The binder covers a patch of a DUF4258 domain-containing protein from Bacillaceae where helices lie beside strands and short loops, mixing charged, polar and hydrophobic side chains. The binder is a nanobody, which grips chiefly through its CDR1, CDR2 and CDR3 loops.

Target sequence: MKERERGRLRNDHMKAYWEKEMEAIREVVLSGENILSSHIINQMNKRNISVQEVAATLLNGKIVEGYDIGDYSGYRNPNIFRTVVCELRENYYVIVGLALSYSGSTIKIENFNTVYSRNNFTKKIQCLISY

Starting nanobody: QVQLVESGGGLVQPGRSLRLSCAASGYPVENYIMAWYRQAPGKQRELVASIFLDGSTKYADSVKGRFTISRDNGKNTVYLQMNSLKPEDTAVYYCNVRNQDYWGQGTQVTVSS

Modelled complex:
């Protein structure tokens, strides 16, 4: 099974669970907890993405892609992965890749794997939001 | 969670205007990308207008130039000004924070002679 097809099948199967994860992510943002490392801040500066844009993406976006530990043979991240997308203004999208972990029912943001933006509706954005 | 209540719908003749209101509580509307949606009988719910955090707006092609979304942060309220109404604008109108799965009752707009 192709990586995207397997991810799509799991995404459909886990949609309700992703909404709970998205709620938890929003709670972290609203708490004011510092969740950004110096490494991801440096990538954001190179890509002209502000802390405010990342916070807005997590507060207003939705999870569109996700992988769990062992979802496919190539996945080696010790945490679960989620892609959050938000159209912050017309034809401007911010994409945030997050590593999450669970401690009981508590969800923690462990890392920001990637932060990037896209102008205009591209094939990449279409693939992310069509699932 | 943001609590949202729609109002201002009604029965109007073609060519007339209505202003819909969406009163929010719980969280300040300026922190959220707010949107109006509509759903006609037998059709899918569609995005009508959005207002982004920086105040910029986006409209469905079918309403551009006729509808205006706006926000009053002091009243914690979002509006949809609907001008030059057409029968095809008949629908239940909903406001929501974009990308949330909660929907209230909405407000009915009926455009008929």
């Amino acid at each position: 099974m192709k990586e995207r097809e397997r991810g799509r099948l799991r995404n459909d199967h886990m949609k309700a669970y992703w909404e709970k994860e998205m709620e938890a992510i929003r709670e972290v943002v609203l708490s004011g907890e510092n969740i950004l490392s110096s490494h991801i801040i440096n990538q954001m500066n190179k890509r002209n993405i502000s802390v405010q844009e990342v916070a807005a993406t997590l507060l207003n976006g939705k999870i569109v892609e996700g992988y769990d530990i062992g979802d496919y043979s190539g996945y080696r991240n010790p945490n679960i992965f989620r892609t959050v997308v938000c159209e912050l203004r017309e034809n401007y999208y911010v994409i945030v890749g997050l590593a999450l972990s669970y401690s009981g029912s508590t969800i923690k943001i462990e890392n920001f794997n990637t932060v990037y933006s896209r102008n205009n509706f591209t094939k990449k954005i279409q693939c992310l939001i069509s699932y | 969670q943001v609590q949202l209540v729609e109002s201002g719908g009604g029965l109007v003749q073609p060519g007339r205007s209505l202003r819909l209101s969406c009163a929010a509580s719980g969280y300040p509307v300026e922190n959220y990308i707010m949107a109006w949606y509509r759903q006609a009988p037998g059709k899918q719910r569609e995005l009508v207008a959005s207002i982004f955090l920086d105040g910029s707006t986006k409209y469905a092609d079918s309403v551009k130039g006729r509808f205006t979304i706006s926000r009053d942060n002091g009243k914690n309220t979002v509006y949809l000004q609907m001008n030059s109404l057409k029968p095809e604008d008949t629908a239940v109108y909903y406001c929501n924070v974009r990308n949330q799965d909660y929907w209230g009752q909405g407000t009915q707009v009926t455009v008929s002679s």

Residues are numbered sequentially along each chain, not by an antibody scheme. All structures and binding effects here are computed rather than measured, and may be mistaken.

At the outset, the nanobody's CDR1 lies against target L59 and N60, and its CDR2 covers target E87 to E90. CDR3 reaches both regions. Every mutation is in the nanobody, and each mutant is compared with the parent sequence, meaning the best design so far.

What effect does Q100N have on affinity for the target?

Result: No discernible effect is predicted, and the parent sequence stays. Q100, in CDR3, only grazes target R26. Asparagine keeps the amide on a shorter chain and makes no lasting contact, so there was probably little to lose.

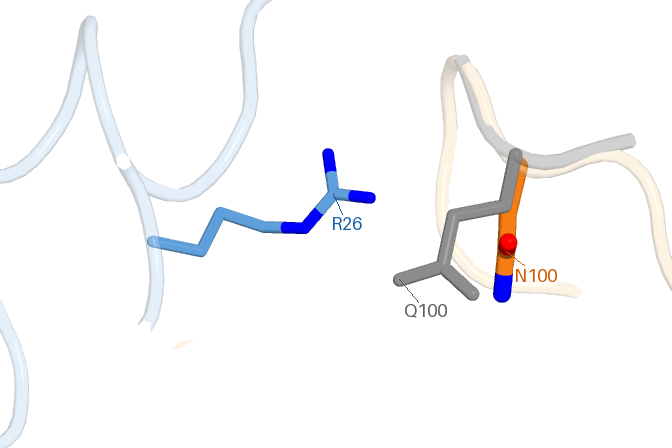
Q100N near target R26, with the old side chain gray, the new one orange and target residues blue. Here and below, any dashes link polar atoms that lie close in one sampled model; some don't hold up in repeat predictions, and the text doesn't count them.

Can you tell how binding shifts, if at all, with Y32L?

Result: Predicted binding shifts downward, and the mutation is dropped. Y32, in CDR1, rests against target L59. With leucine there, the model finds no reliable placement for the nanobody. Leucine is hydrophobic but branched, and may be a poor stand-in for a broad, flat ring.

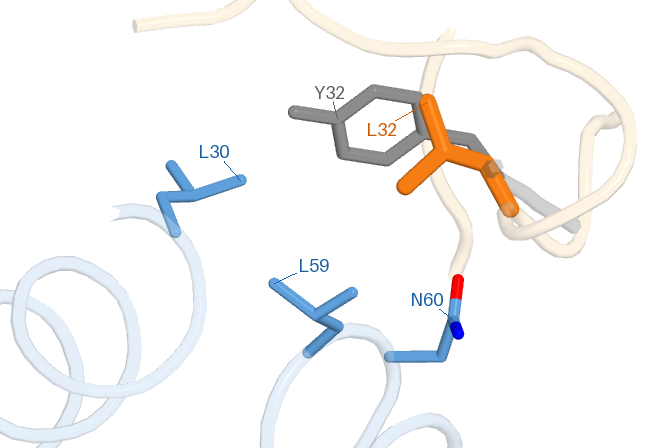
Y32L with target L30, L59 and N60.

How does I33L+F52L alter the way the nanobody recognises the target?

Result: Recognition is predicted to worsen, so neither mutation is kept. In CDR1, L33 retains the packing and backbone hydrogen bond that I33 makes with target N60, but loses target L88. In CDR2, L52 still lies against target L88, R89 and E90 but no longer E87.

Nearby, nanobody L53 gains a backbone-to-backbone hydrogen bond with target L88 and nanobody D54 meets target R89, while nanobody R98 loses its salt bridge to target E87. The gains apparently fall short of the losses, though this mutant cannot show which mutation is responsible.

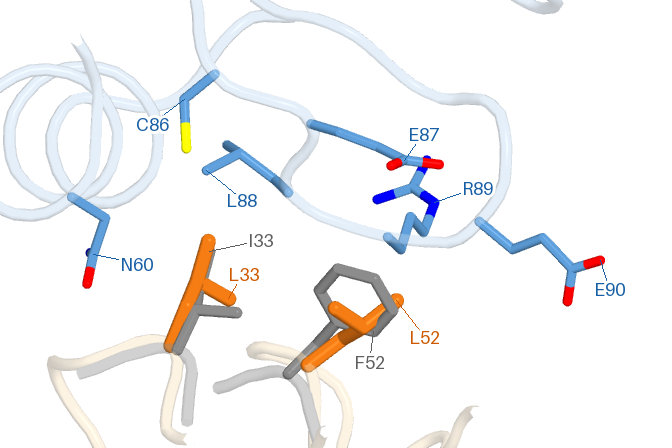
I33L+F52L with target N60 and C86 to E90.

What does D101N do to affinity?

Result: Predicted affinity increases, and this mutant becomes the parent sequence. D101, in CDR3, has no stable contact with the target, whereas N101 brushes target E19. Asparagine is nearly the same shape as aspartate but is neutral and can donate hydrogen bonds. The likely benefit is removing a negative charge near a glutamate.

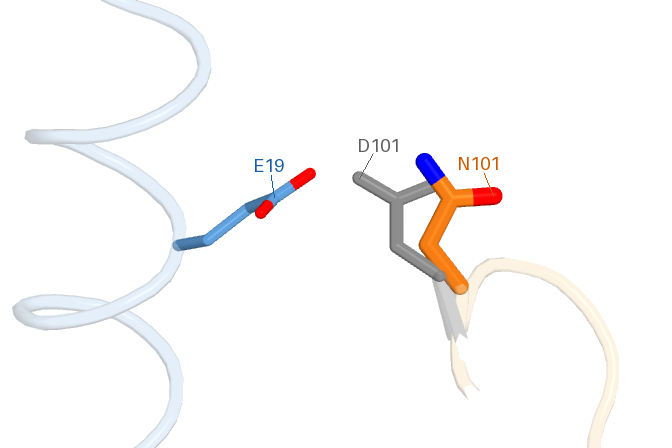
D101N with target E19.

Does binding shift with K58Y+N99Q, and if so, which way?

Result: It shifts sharply downward in the prediction, and the pair is discarded. In the parent sequence, K58 of CDR2 forms a salt bridge with target E87 and leans on E90. N99 of CDR3 hydrogen-bonds to the backbone of target N60 and rests on K62. The mutant has no dependable pose. Tyrosine removes the positive charge and glutamine pushes the amide farther out, so either could be at fault.

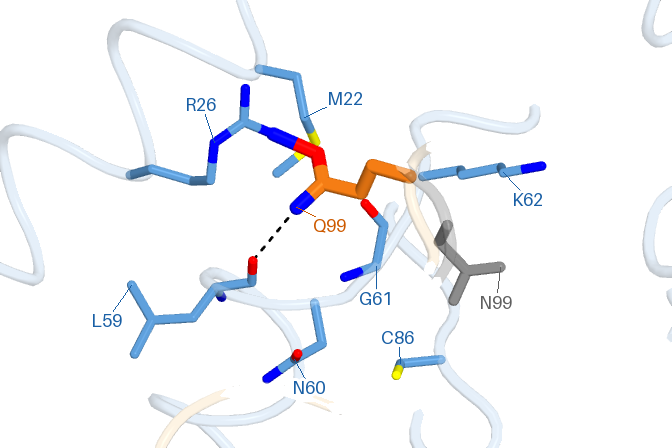
N99Q, from K58Y+N99Q, with target M22, R26, L59 to K62 and C86.

How does R98F change recognition?

Result: Modelled recognition becomes far worse, and arginine stays. R98, in CDR3, forms a salt bridge with target E87, and with phenylalanine the model cannot settle on a complex. An uncharged ring cannot pair with a carboxylate, which plausibly explains the loss.

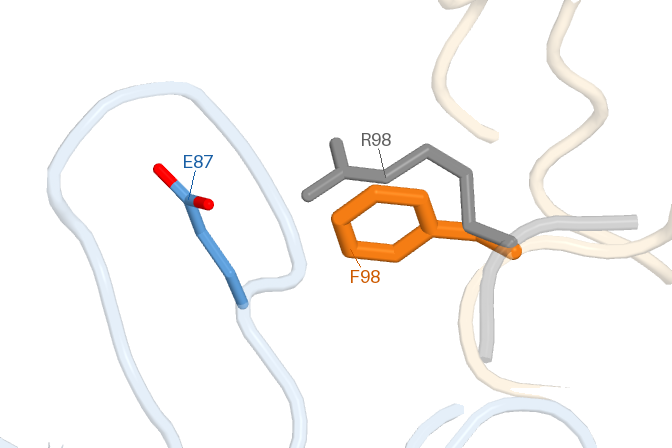
R98F with target E87.

How does affinity respond to I33E?

Result: Predicted affinity decreases steeply, so the parent sequence stands. Nanobody I33 packs against target N60 and L88, and its backbone hydrogen-bonds to N60. The glutamate mutant yields no trustworthy pose. Placing a charge against a leucine, close to the acidic target E87, is probably costly.

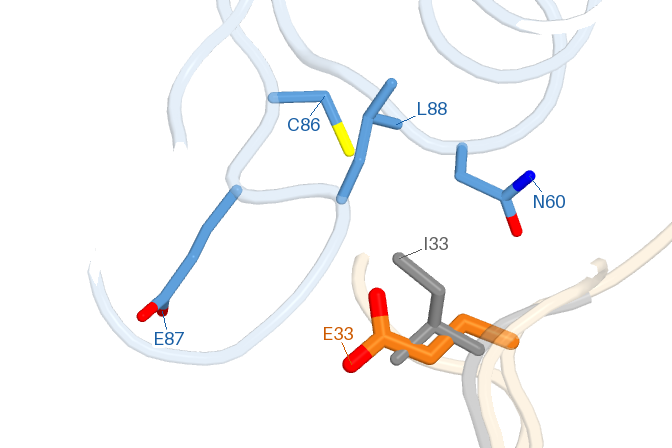
I33E with target N60, C86, E87 and L88.

Can you say how binding shifts, if at all, with Y32F+N99L?

Result: Predicted binding shifts far downward, and both mutations are left behind. F32 skims target L30, L59 and N60, just as Y32 does in the current parent sequence. L99 loses asparagine's hydrogen bond to the target N60 backbone and its packing on K62, and only grazes target R26, L59 and Y131.

Nanobody Y37 and R98 now lie against Y131, at the end of the target chain, while nanobody K58 loses target E87 and E90. This suggests the nanobody has moved. Leucine's inability to hydrogen-bond through its side chain is a possible cause, but neither mutation is tested alone.

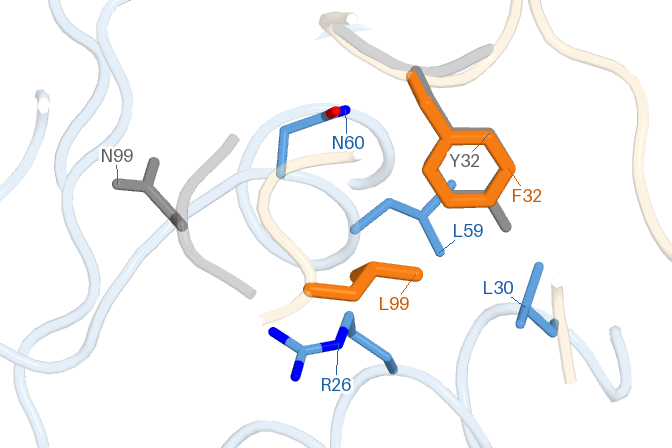
Y32F+N99L with target R26, L30, L59 and N60, the old binder laid onto the new pose.

How does Y32T alter recognition of the target?

Result: Recognition is predicted to worsen greatly, and tyrosine is retained. Threonine offers a hydroxyl but no ring, and no convincing pose emerges. The light contacts of Y32 with target L30, L59 and N60 hardly explain so large a loss. Perhaps the tyrosine also supports the shape of CDR1.

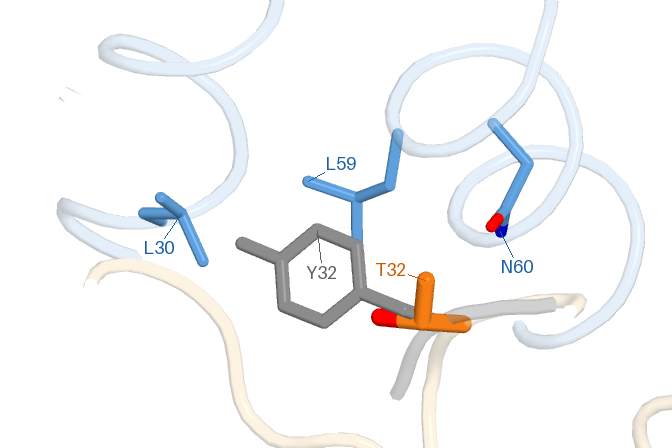
Y32T with target L30, L59 and N60.

What effect does Q100H have on affinity?

Result: Computed affinity increases, and Q100H joins D101N in the parent sequence. Q100 merely brushes target R26 and L59. H100 packs against R26 and hydrogen-bonds both to it and to the backbone of L59, although nanobody L53 loses touch with target A56. Histidine's rigid ring can both donate and accept hydrogen bonds, and it seems to fit this spot better than the amide of either glutamine or asparagine.

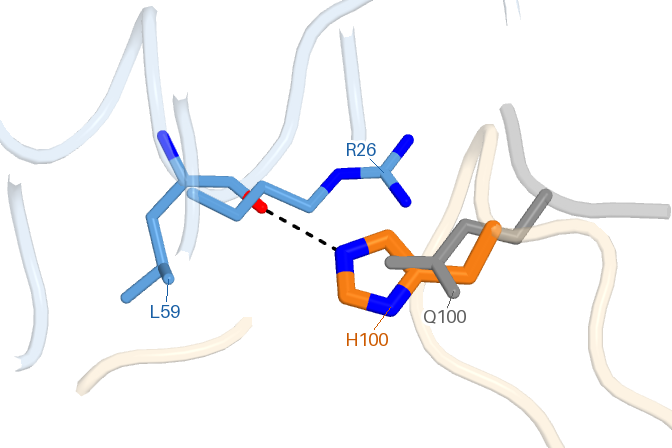
Q100H with target R26 and L59.

Which way, if any, does binding shift with T57W?

Result: It shows no clear shift in the prediction, and the mutation is not adopted. Both threonine and tryptophan at this CDR2 position make only glancing contact with target E90. The position appears to sit at the rim of the interface, where extra bulk finds little to hold.

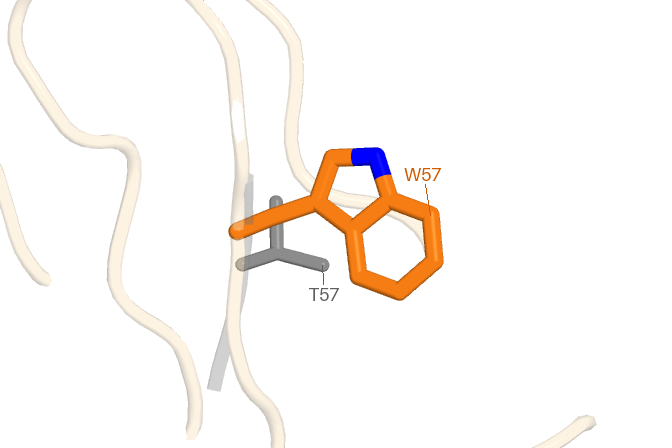
T57W, with no target residue close enough to be drawn.

How does Y32E+F52D change the way the nanobody recognises the target?

Result: Predicted recognition worsens severely, and the pair is dropped. In the parent sequence, Y32 skims target L30, L59 and N60, while F52 spreads across target E87 to E90. The mutant cannot be placed with confidence. Two rings give way to negative charges, one near target leucines and the other near target glutamates. Either change could be damaging.

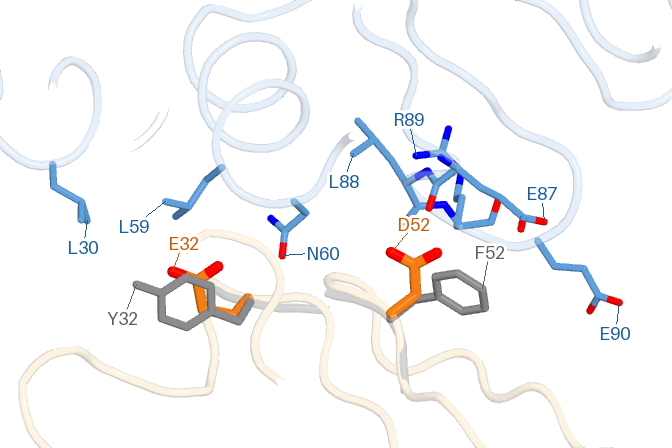
Y32E+F52D with target L30, L59, N60 and E87 to E90, the mutant laid onto the earlier design's pose.

What does F52L alone do to affinity?

Result: No discernible effect is predicted, and phenylalanine stays. L52 keeps contact with target R89 and E90 but gives up E87 and L88, and nanobody I33 also loses L88. Possibly in compensation, nanobody L53 again forms a backbone-to-backbone hydrogen bond with target L88. A ring therefore seems optional here. This casts suspicion on I33L in the earlier pair, although the parent sequence has changed since then.

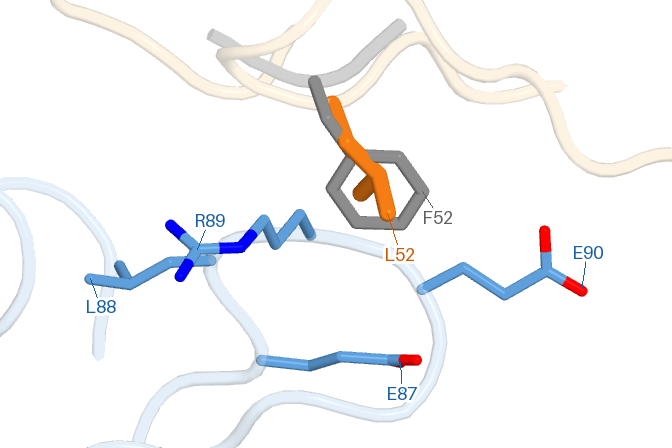
F52L with target E87 to E90.

Can you tell whether binding shifts with Y32D?

Result: Modelled binding shifts strongly downward, and the parent sequence is unchanged. Aspartate replaces the ring beside target L30, L59 and N60 with a short, charged group, and no reliable pose is found. Since uncharged leucine and threonine also fare poorly, the missing tyrosine is a better common explanation than charge alone.

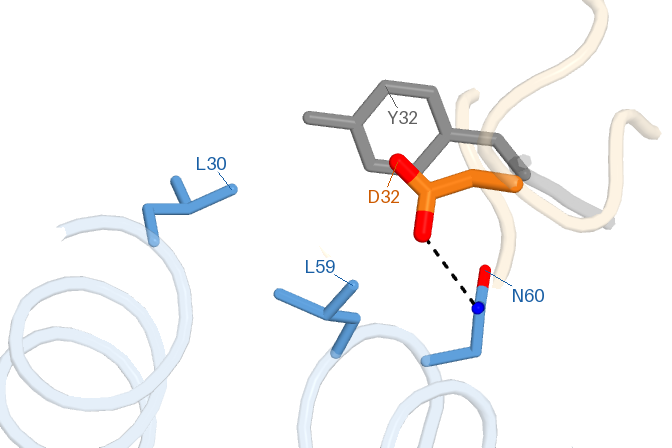
Y32D with target L30, L59 and N60.

How does N31L+K58R alter recognition?

Result: Recognition is predicted to improve, and both mutations enter the parent sequence. In CDR1, L31 keeps the hydrogen bond that N31 makes to target N60, since it comes from the nanobody's backbone. In CDR2, R58 keeps lysine's salt bridge to target E87, while nanobody F52 loses contact with target E90.

These contacts do not explain the gain. Leucine might suit the hydrophobic surroundings of target L30 and L59, or arginine's broader charged group might suit E87, but neither can be credited separately.

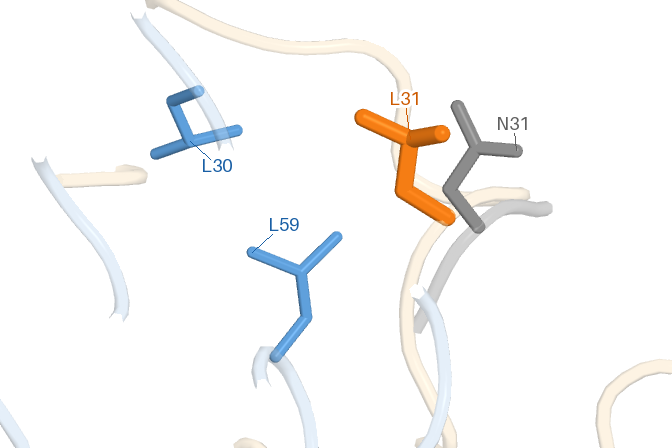
N31L, from N31L+K58R, with target L30 and L59.

The best design overall carries N31L+K58R+Q100H+D101N. It is predicted to bind far better than the starting nanobody, and its interface is modelled with confidence.

Final nanobody: QVQLVESGGGLVQPGRSLRLSCAASGYPVELYIMAWYRQAPGKQRELVASIFLDGSTRYADSVKGRFTISRDNGKNTVYLQMNSLKPEDTAVYYCNVRNHNYWGQGTQVTVSS

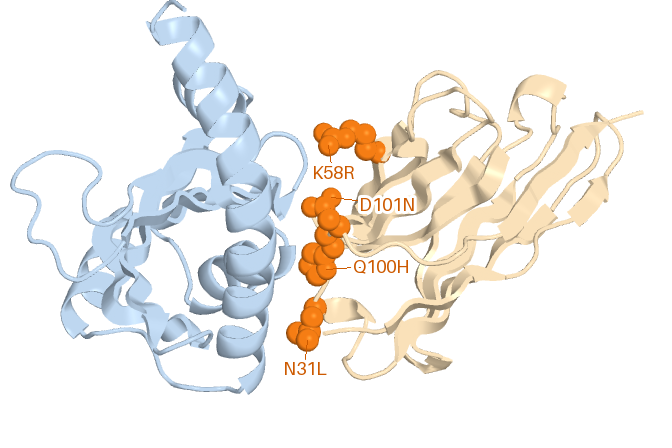
The final complex, with the target pale blue, the nanobody pale orange and the side chains that differ from the start as orange spheres.

The predictions favor a binder centred on target N60. In the final model, that residue hydrogen-bonds with the backbone of nanobody L31 and I33 and, through its own backbone, with nanobody N99, while nanobody I33 and V97 pack against it. Nanobody N99 also rests on target G61 and K62.

On the helical side, the predictions favor histidine at nanobody position 100, facing target R26 and L59, and neutral asparagine at 101, which ends up hydrogen-bonded to target E19. Nanobody Y27 covers target L30. Toward target L88 and R89, they favor hydrophobic side chains: isoleucine at nanobody 33, and phenylalanine or leucine at 52. Target E87 is best met by positive charge, supplied by nanobody R58. Nanobody R98 is also worth keeping, although its salt bridge is not seen in the final model.

The predictions argue against replacing nanobody Y32 with a non-aromatic residue, swapping R98 for a hydrophobic ring, or placing acids at nanobody 32, 33 or 101. Changes to N99 deserve caution, though they are seen only alongside other mutations, and extra bulk at nanobody 57 brings no predicted benefit.